User: What surface of the target does this nanobody cover? The target is a DUF4258 domain-containing protein from Actinomycetes.

Target sequence: MRIRVTRSARKYRIGNGHIIAALVSADAPIIDGDARTYVGVDDRGVALEIVVVPDDRRPGGWAVIHAMPTSYRIRSVGGEHREG

Starting nanobody: QVQLQESGGGLVQAGGSLRLSCAASGTILSDNLNGWYRQAPGKEREFVATINTLGSTYYADSVKGRFTISRDNAKNTVYLQMNSLKPEDTAVYYCAVVSRSPNGQDYWGQGTQVTVSS

Predicted complex (target, then binder):
């Protein structure tokens, strides 16, 4: 898989090596139109949400447009919330 | 409503074994990333192991070769087999489910204590 990390993907300052590590550990993406969303664990143990789209600069390649720790998603109700 | 229930923790001597279980309801474990994390007193939570939807596994270096993550899809349960336990493995162990959906959420269990005596 040929991958280019775009400026928009650097919003959360996840280094390219961590993004690649998480993509290697991820399995099937969720597909929505041209976008593919991967969730994987990087080399530090951080779960990352990574969105790729077809790279318009390189046919057959992918551009990473979003890379975020999954913990930054909207807080859920599910497990008990612990304070302190 | 998603619920994760860990079990199998306890007190064990160094060199011993324990098997942790995490039974899930309200979510299908095989559709999501599943993992085990641990936290010792006064330390940050540490990654232990993960299993993806295809059954591929990944481990922290500190546990590789000693711990095995597995999943029983029929029981909707993820396991952590811990062998050759060391005092430094003492921690509260948490089961986690990480949604693959961009609108999804992370879920955590309440934790189970593992104490390894020397």
């Amino acid at each position: 898989m040929r991958i280019r990390v775009t400026r928009s993907a650097r919003k959360y300052r996840i280094g390219n090596g961590h993004i690649i590590a998480a993509l290697v550990s991820a399995d099937a993406p969720i597909i929505d139109g041209d976008a593919r969303t991967y969730v994987g664990v990087d080399d530090r143990g951080v779960a990352l949400e990574i969105v790729v789209v077809p790279d318009d600069r390189r046919p057959g390649g992918w551009a990473v447009i979003h890379a975020m720790p999954t913990s930054y998603r909207i807080r859920s109700v599910g497990g008990e919330h612990r304070e302190g | 409503q998603v619920q994760l229930q860990e079990s199998g923790g306890g007190l064990v001597q160094a060199g011993g074994s324990l098997r942790l279980s995490c039974a899930a309801s309200g979510t299908i474990l095989s559709d999501n990333l599943n993992g085990w994390y641990r936290q010792a007193p006064g330390k940050e939570r540490e990654f232990v192991a993960t299993i993806n939807t295809l059954g591929s596994t990944y481990y922290a270096d500190s546990v590789k070769g000693r711990f095995t993550i597995s999943r029983d899809n029929a029981k909707n349960t993820v396991y952590l087999q811990m062998n050759s336990l060391k005092p430094e493995d003492t921690a509260v162990y948490y089961c986690a489910v990480v949604s693959r959906s961009p609108n999804g959420q992370d879920y955590w269990g309440q934790g189970t204590q593992v104490t390894v005596s020397s």

Reply: It covers target strand residues including I30, V41, G45 and A47, flanked by a helix end and loop at S25 to A28 and by another patch at T70, S71 and R73. Numbering is sequential along each chain, with no antibody scheme. Nothing here is measured: both structures and outcomes are computed predictions.

User: Is binding lower or higher after the binder substitutions N52->R, T53->Y and R100->W?

Reply: In CDR2, N52 hydrogen-bonds to the target's S25 backbone and T53 to target D27. In CDR3, R100 bonds to the target's A28 backbone and rests against I30. Predicted binding is lower, so the starting design stays the parent. The variant has no reliable placement. Larger side chains may disrupt those bonds, but no single substitution can be blamed.

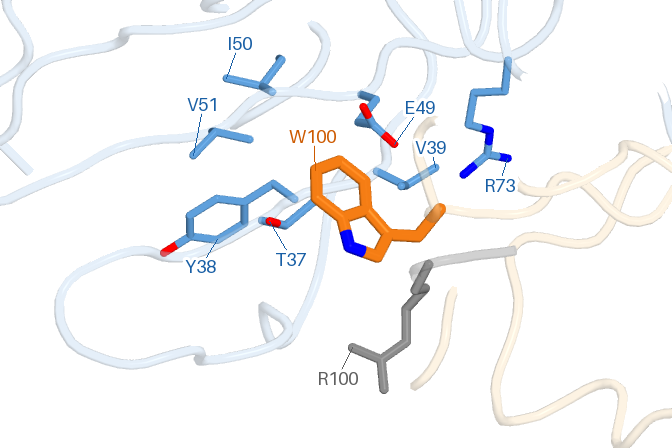
R100->W is laid onto the parent's pose near target T37, V39, E49 and R73, with the old side chain gray, the new one orange and target residues blue. These views use one predicted model apiece and draw its polar contacts as dashes; the text follows the consensus of the predictions, so the two can differ.

User: Would L54->G in CDR2 tighten or loosen the grip?

Reply: L54 only grazes target D27. The predicted grip is about the same, and the parent stays. Glycine also grazes D27, while binder Y58 loses contact with target V41. The leucine side chain seems to contribute little.

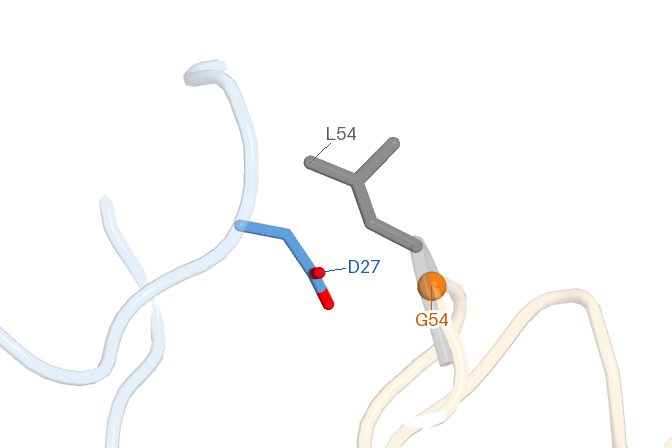
L54->G is shown beside target D27.

User: Which direction does binding move with V98->F?

Reply: V98, in CDR3, lies against target A47 and T70. Predicted binding moves sharply upward, and this variant becomes the parent. F98 keeps the A47 contact but not T70; binder L33 gains target G40, and binder Y58 loses V41. The broad ring may fill the space over the strands better, though the contacts alone don't explain so large a gain.

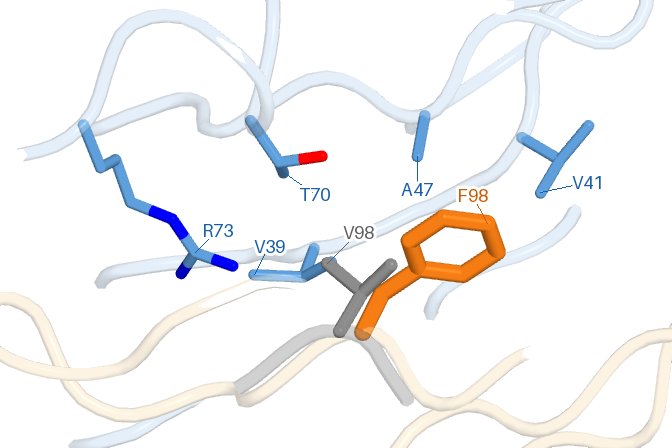
V98->F is shown among target V39, V41, A47, T70 and R73.

User: State how F98->L alters the interaction.

Reply: This removes the ring resting on target A47. The predicted interaction is greatly diminished, so F98 stays. The leucine variant finds no convincing pose. Since both valine and phenylalanine support one, shape probably matters here beyond size or hydrophobicity alone.

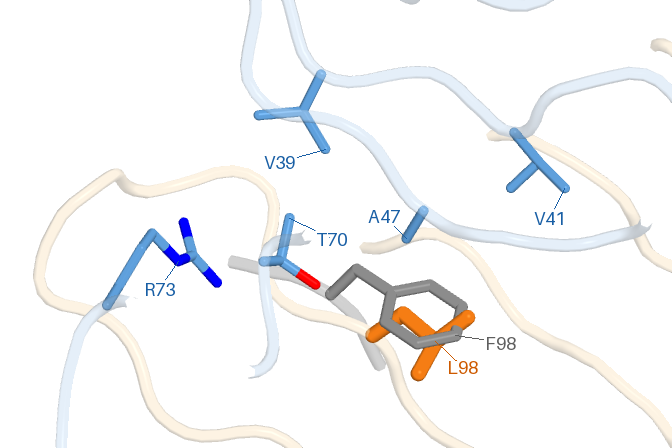
F98->L is shown with target V39, V41, A47 and T70.

User: Summarise the binding consequence of N52->Q, S99->E and D106->V.

Reply: N52 bonds to target S25 and D27. In CDR3, the S99 backbone bonds to target R73, while D106 forms a salt bridge with R73 and hydrogen bonds with T70 and the S71 backbone. Much reduced binding is predicted, and the parent is kept. No dependable complex emerges. Losing the aspartate's polar network is a plausible cause, but the other substitutions may share the blame.

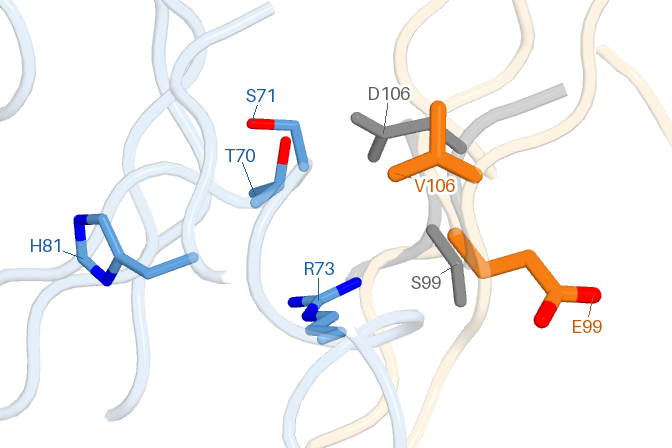
D106->V and S99->E are shown with target T70, S71, R73 and H81.

User: Is binding lower or higher after P102->V?

Reply: P102, in CDR3, just brushes target E49 and R73. Predicted binding is essentially the same, so proline stays. Valine skims those residues and target T37, suggesting a position at the rim of the interface.

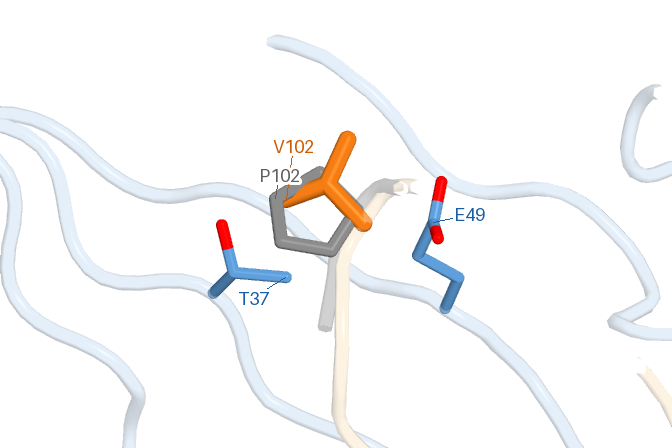
P102->V is shown near target T37 and E49.

User: Would L33->Q, T50->S and P102->G together tighten or loosen the grip?

Reply: L33, in CDR1, lies across target V39, G40 and V41; T50, in CDR2, meets V41; and P102 is marginal. They are predicted to tighten it, and all three carry forward. Q33 hydrogen-bonds to target D27 and the S25 and V39 backbones while still touching V39 and V41. S50 and G102 behave much like their predecessors. Binder F98 gains target V41, and binder Q105 gains I74. Glutamine's amide may help by satisfying exposed backbone groups, though this variant doesn't isolate it.

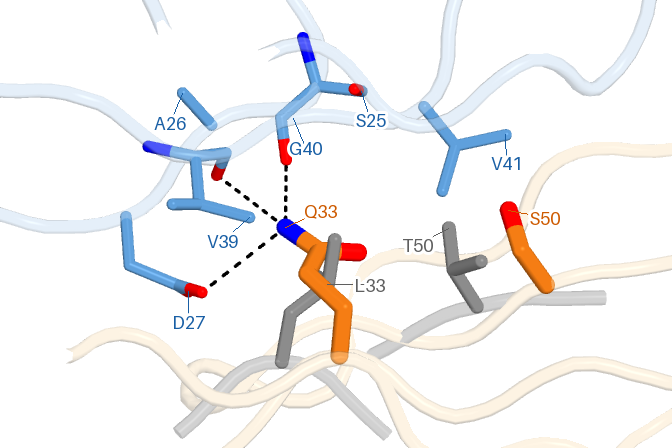
L33->Q and T50->S are shown with target S25, D27, V39, G40 and V41.

User: Which direction does binding move with D106->G alone?

Reply: D106 ties the binder to target T70, S71 and R73. Computed binding moves steeply downward, so aspartate stays. Glycine makes no lasting contact and the binder shifts: its Q33 loses its hydrogen bonds, while its framework residues Y37 and F47 pick up contacts along target D42 to R44. The carboxylate appears to anchor the whole orientation.

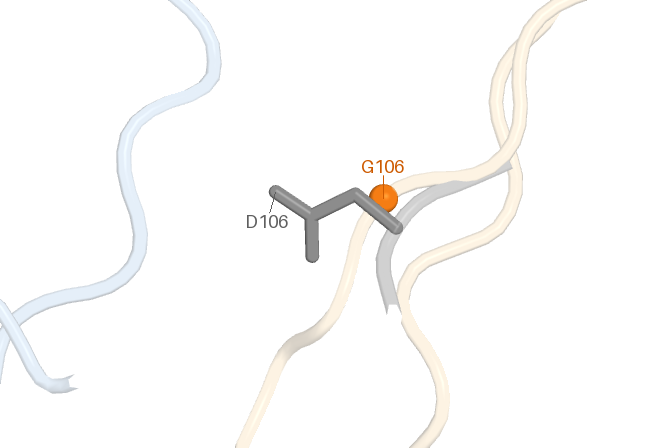
D106->G is shown with the old binder laid onto the new pose and no target residue close enough to draw.

User: State how R100->I, G102->N and G104->K, all in CDR3, alter the interaction.

Reply: R100 bonds to the target's A28 backbone; G102 lightly touches target E49 and R73, and G104 skims R73 and I74. The modelled interaction is diminished, and the parent stands. I100 trades the bond for packing against target V39, N102 has no stable partner, and K104 engages target R73 through packing and a backbone bond. Binder S101 and Q105 lose their links to R73 and I74, respectively. The new contacts apparently fail to repay the losses, though individual effects can't be separated.

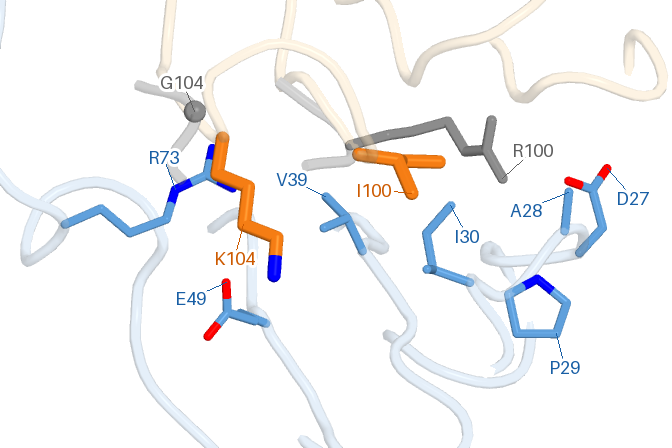
R100->I and G104->K are shown with target A28, I30, V39, E49 and R73.

User: Summarise the binding consequence of S101->A.

Reply: S101, in CDR3, bonds through its backbone to target R73. Predicted binding is essentially unaltered, and serine stays. Alanine only grazes R73, so that bond seems dispensable.

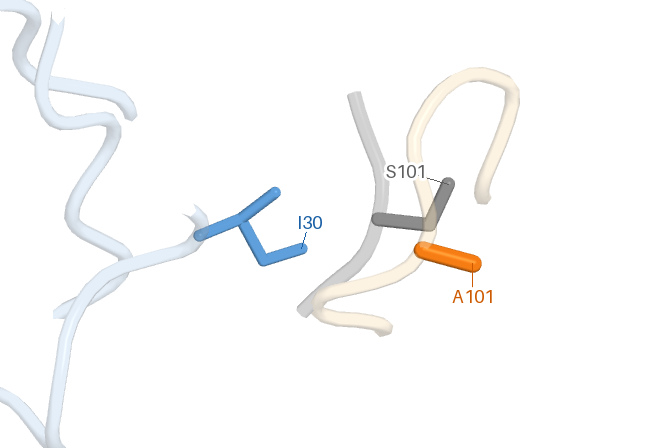
S101->A is shown near target I30.

User: Is binding lower or higher after L54->G on the current parent?

Reply: L54 still makes only faint contact with target D27. Predicted binding is higher, and G54 carries forward. Its backbone now bonds to D27, while binder Q33 and T53 give up some D27 contacts. Q33 gains target G40, and binder R100 gains I30 and a bond to the P29 backbone. Glycine's flexibility may let CDR2 settle differently. The same substitution is neutral in the starting design, so its benefit seems to depend on the intervening changes.

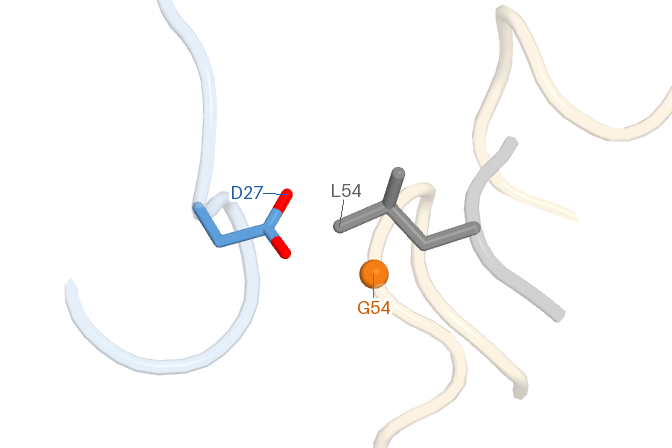
L54->G in the current parent is shown beside target D27.

User: Would N52->D tighten or loosen the grip?

Reply: N52 hydrogen-bonds to the target's S25 backbone. The substitution is expected to loosen the grip greatly, so asparagine stays. D52 puts a negative charge near target D27, and the pose shifts. The side chains are similar in size, which points to repulsion and the loss of a hydrogen-bond donor.

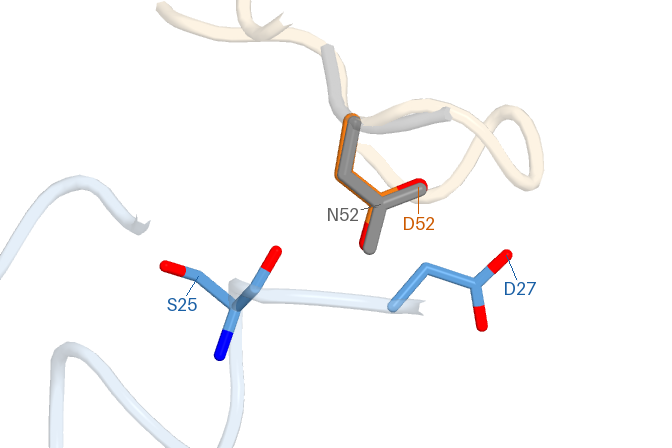
N52->D is shown with target S25 and D27.

User: Which direction does binding move with Q33->K?

Reply: Q33 bridges the target's S25 and V39 backbones. Predicted binding moves far downward, and glutamine is kept. Lysine retains the S25 bond but loses V39. Binder S50 and F98 leave target V41, and G54 loses its D27 bond, although binder T53 and R100 gain contact with D27. An amide both donates and accepts hydrogen bonds, whereas lysine only donates, which may explain the poorer fit.

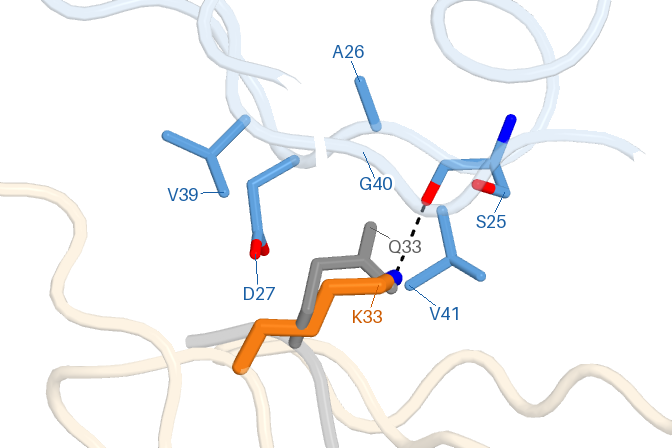
Q33->K is shown with target S25, D27, V39, G40 and V41.

User: State how S101->P alters the interaction.

Reply: In this parent, S101 hardly reaches target R73. The predicted interaction is diminished, so serine remains. Proline nestles against target I30, T37 and V39, but binder Q105 loses its backbone bond to R73, and binder F47 exchanges target V41 for R44. Since alanine is tolerated in an earlier parent, proline's rigid ring is a likelier cause than the missing hydroxyl.

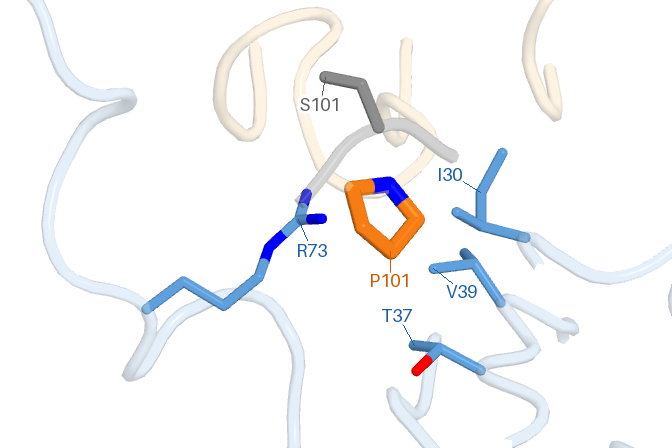
S101->P is shown with target I30, T37, V39 and R73.

User: Summarise the binding consequence of S50->E, Y58->V and G102->D.

Reply: In CDR2, S50 touches target V41 and Y58 touches target S25; G102 has no consistent contact. Greatly reduced binding is predicted, and the parent stays. The variant cannot be placed with confidence. Burying a charge against V41, removing the tyrosine ring or bringing an acid near target E49 could each contribute.

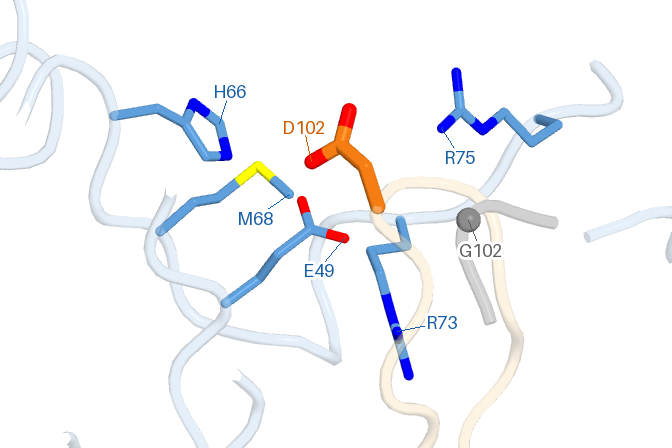
G102->D is laid onto the parent's pose near target E49, H66, M68, R73 and R75.

User: Is binding lower or higher after Q33->L, R100->Y and Q105->K?

Reply: Q33 bonds to the target backbone at S25 and V39, and R100 at A28 and P29. Q105, in CDR3, uses its own backbone to bond to target R73. Predicted binding is much lower, so none carries forward. L33 lies over target V39 to V41 without hydrogen bonds, Y100 touches I30 and bonds to the V39 backbone, and K105 keeps the R73 bond. The binder shifts, and its F98 loses target V41. The lost bonds at 33 and 100 probably matter, though neither is isolated.

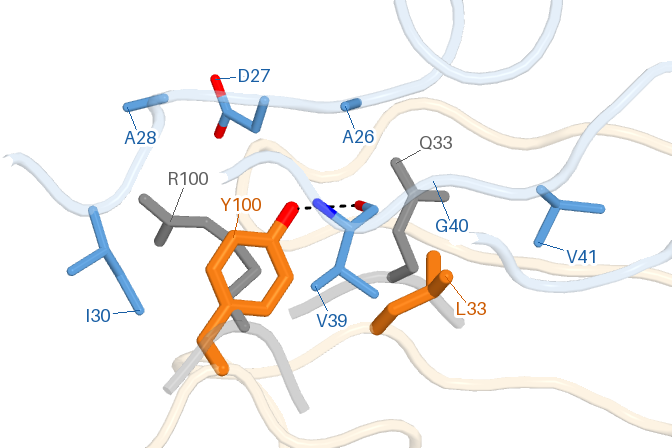
R100->Y and Q33->L are shown with target D27, A28, I30, V39 and V41.

User: Would F98->P tighten or loosen the grip?

Reply: F98 now covers target V41 and A47. The modelled grip loosens greatly, and phenylalanine stays. No trustworthy pose remains. Proline removes the aromatic surface and may also distort the base of CDR3.

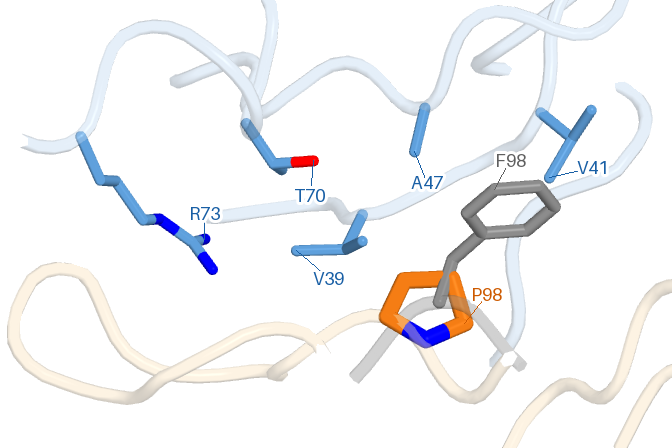
F98->P is shown with target V39, V41, A47 and T70.

User: Which design is best overall?

Reply: The one carrying L33->Q, T50->S, L54->G, V98->F and P102->G. Its predicted binding is far better than the starting design's, and its interface is confidently modelled.

Final nanobody: QVQLQESGGGLVQAGGSLRLSCAASGTILSDNQNGWYRQAPGKEREFVASINTGGSTYYADSVKGRFTISRDNAKNTVYLQMNSLKPEDTAVYYCAVFSRSGNGQDYWGQGTQVTVSS

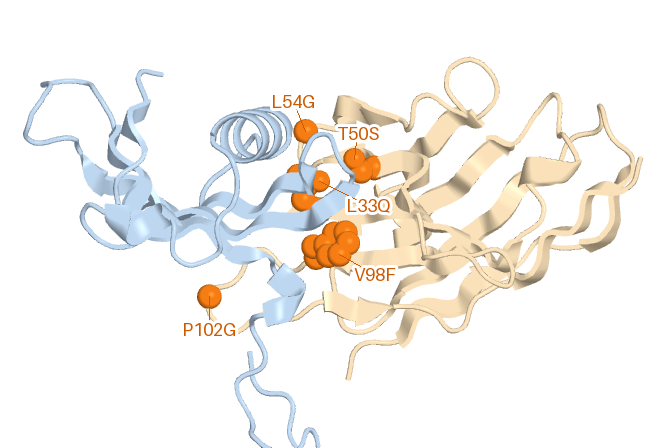
The final complex shows the target in pale blue and the binder in pale orange, with side chains that differ from the start as orange spheres.

User: What does this target want from a binder?

Reply: The predictions favor a hydrophobic center surrounded by well-placed polar groups. They favor phenylalanine at binder position 98 over target V41 and A47, and aspartate at 106 against target T70, S71 and R73. Neutral amides suit the exposed target backbone, with binder Q33 bridging S25 and V39 and binder N52 bonding to S25. In that setting, glycine at 54 offers a backbone bond to target D27. Arginine at 100 appears to suit the target's A28 and P29 backbone, though it is only ever changed alongside other residues.

Binder positions 101 and 102 tolerate alanine and valine, respectively. The predictions disfavor leucine or proline at 98, glycine at 106, lysine at 33, proline at 101, and an acid at 52 beside the target's D27.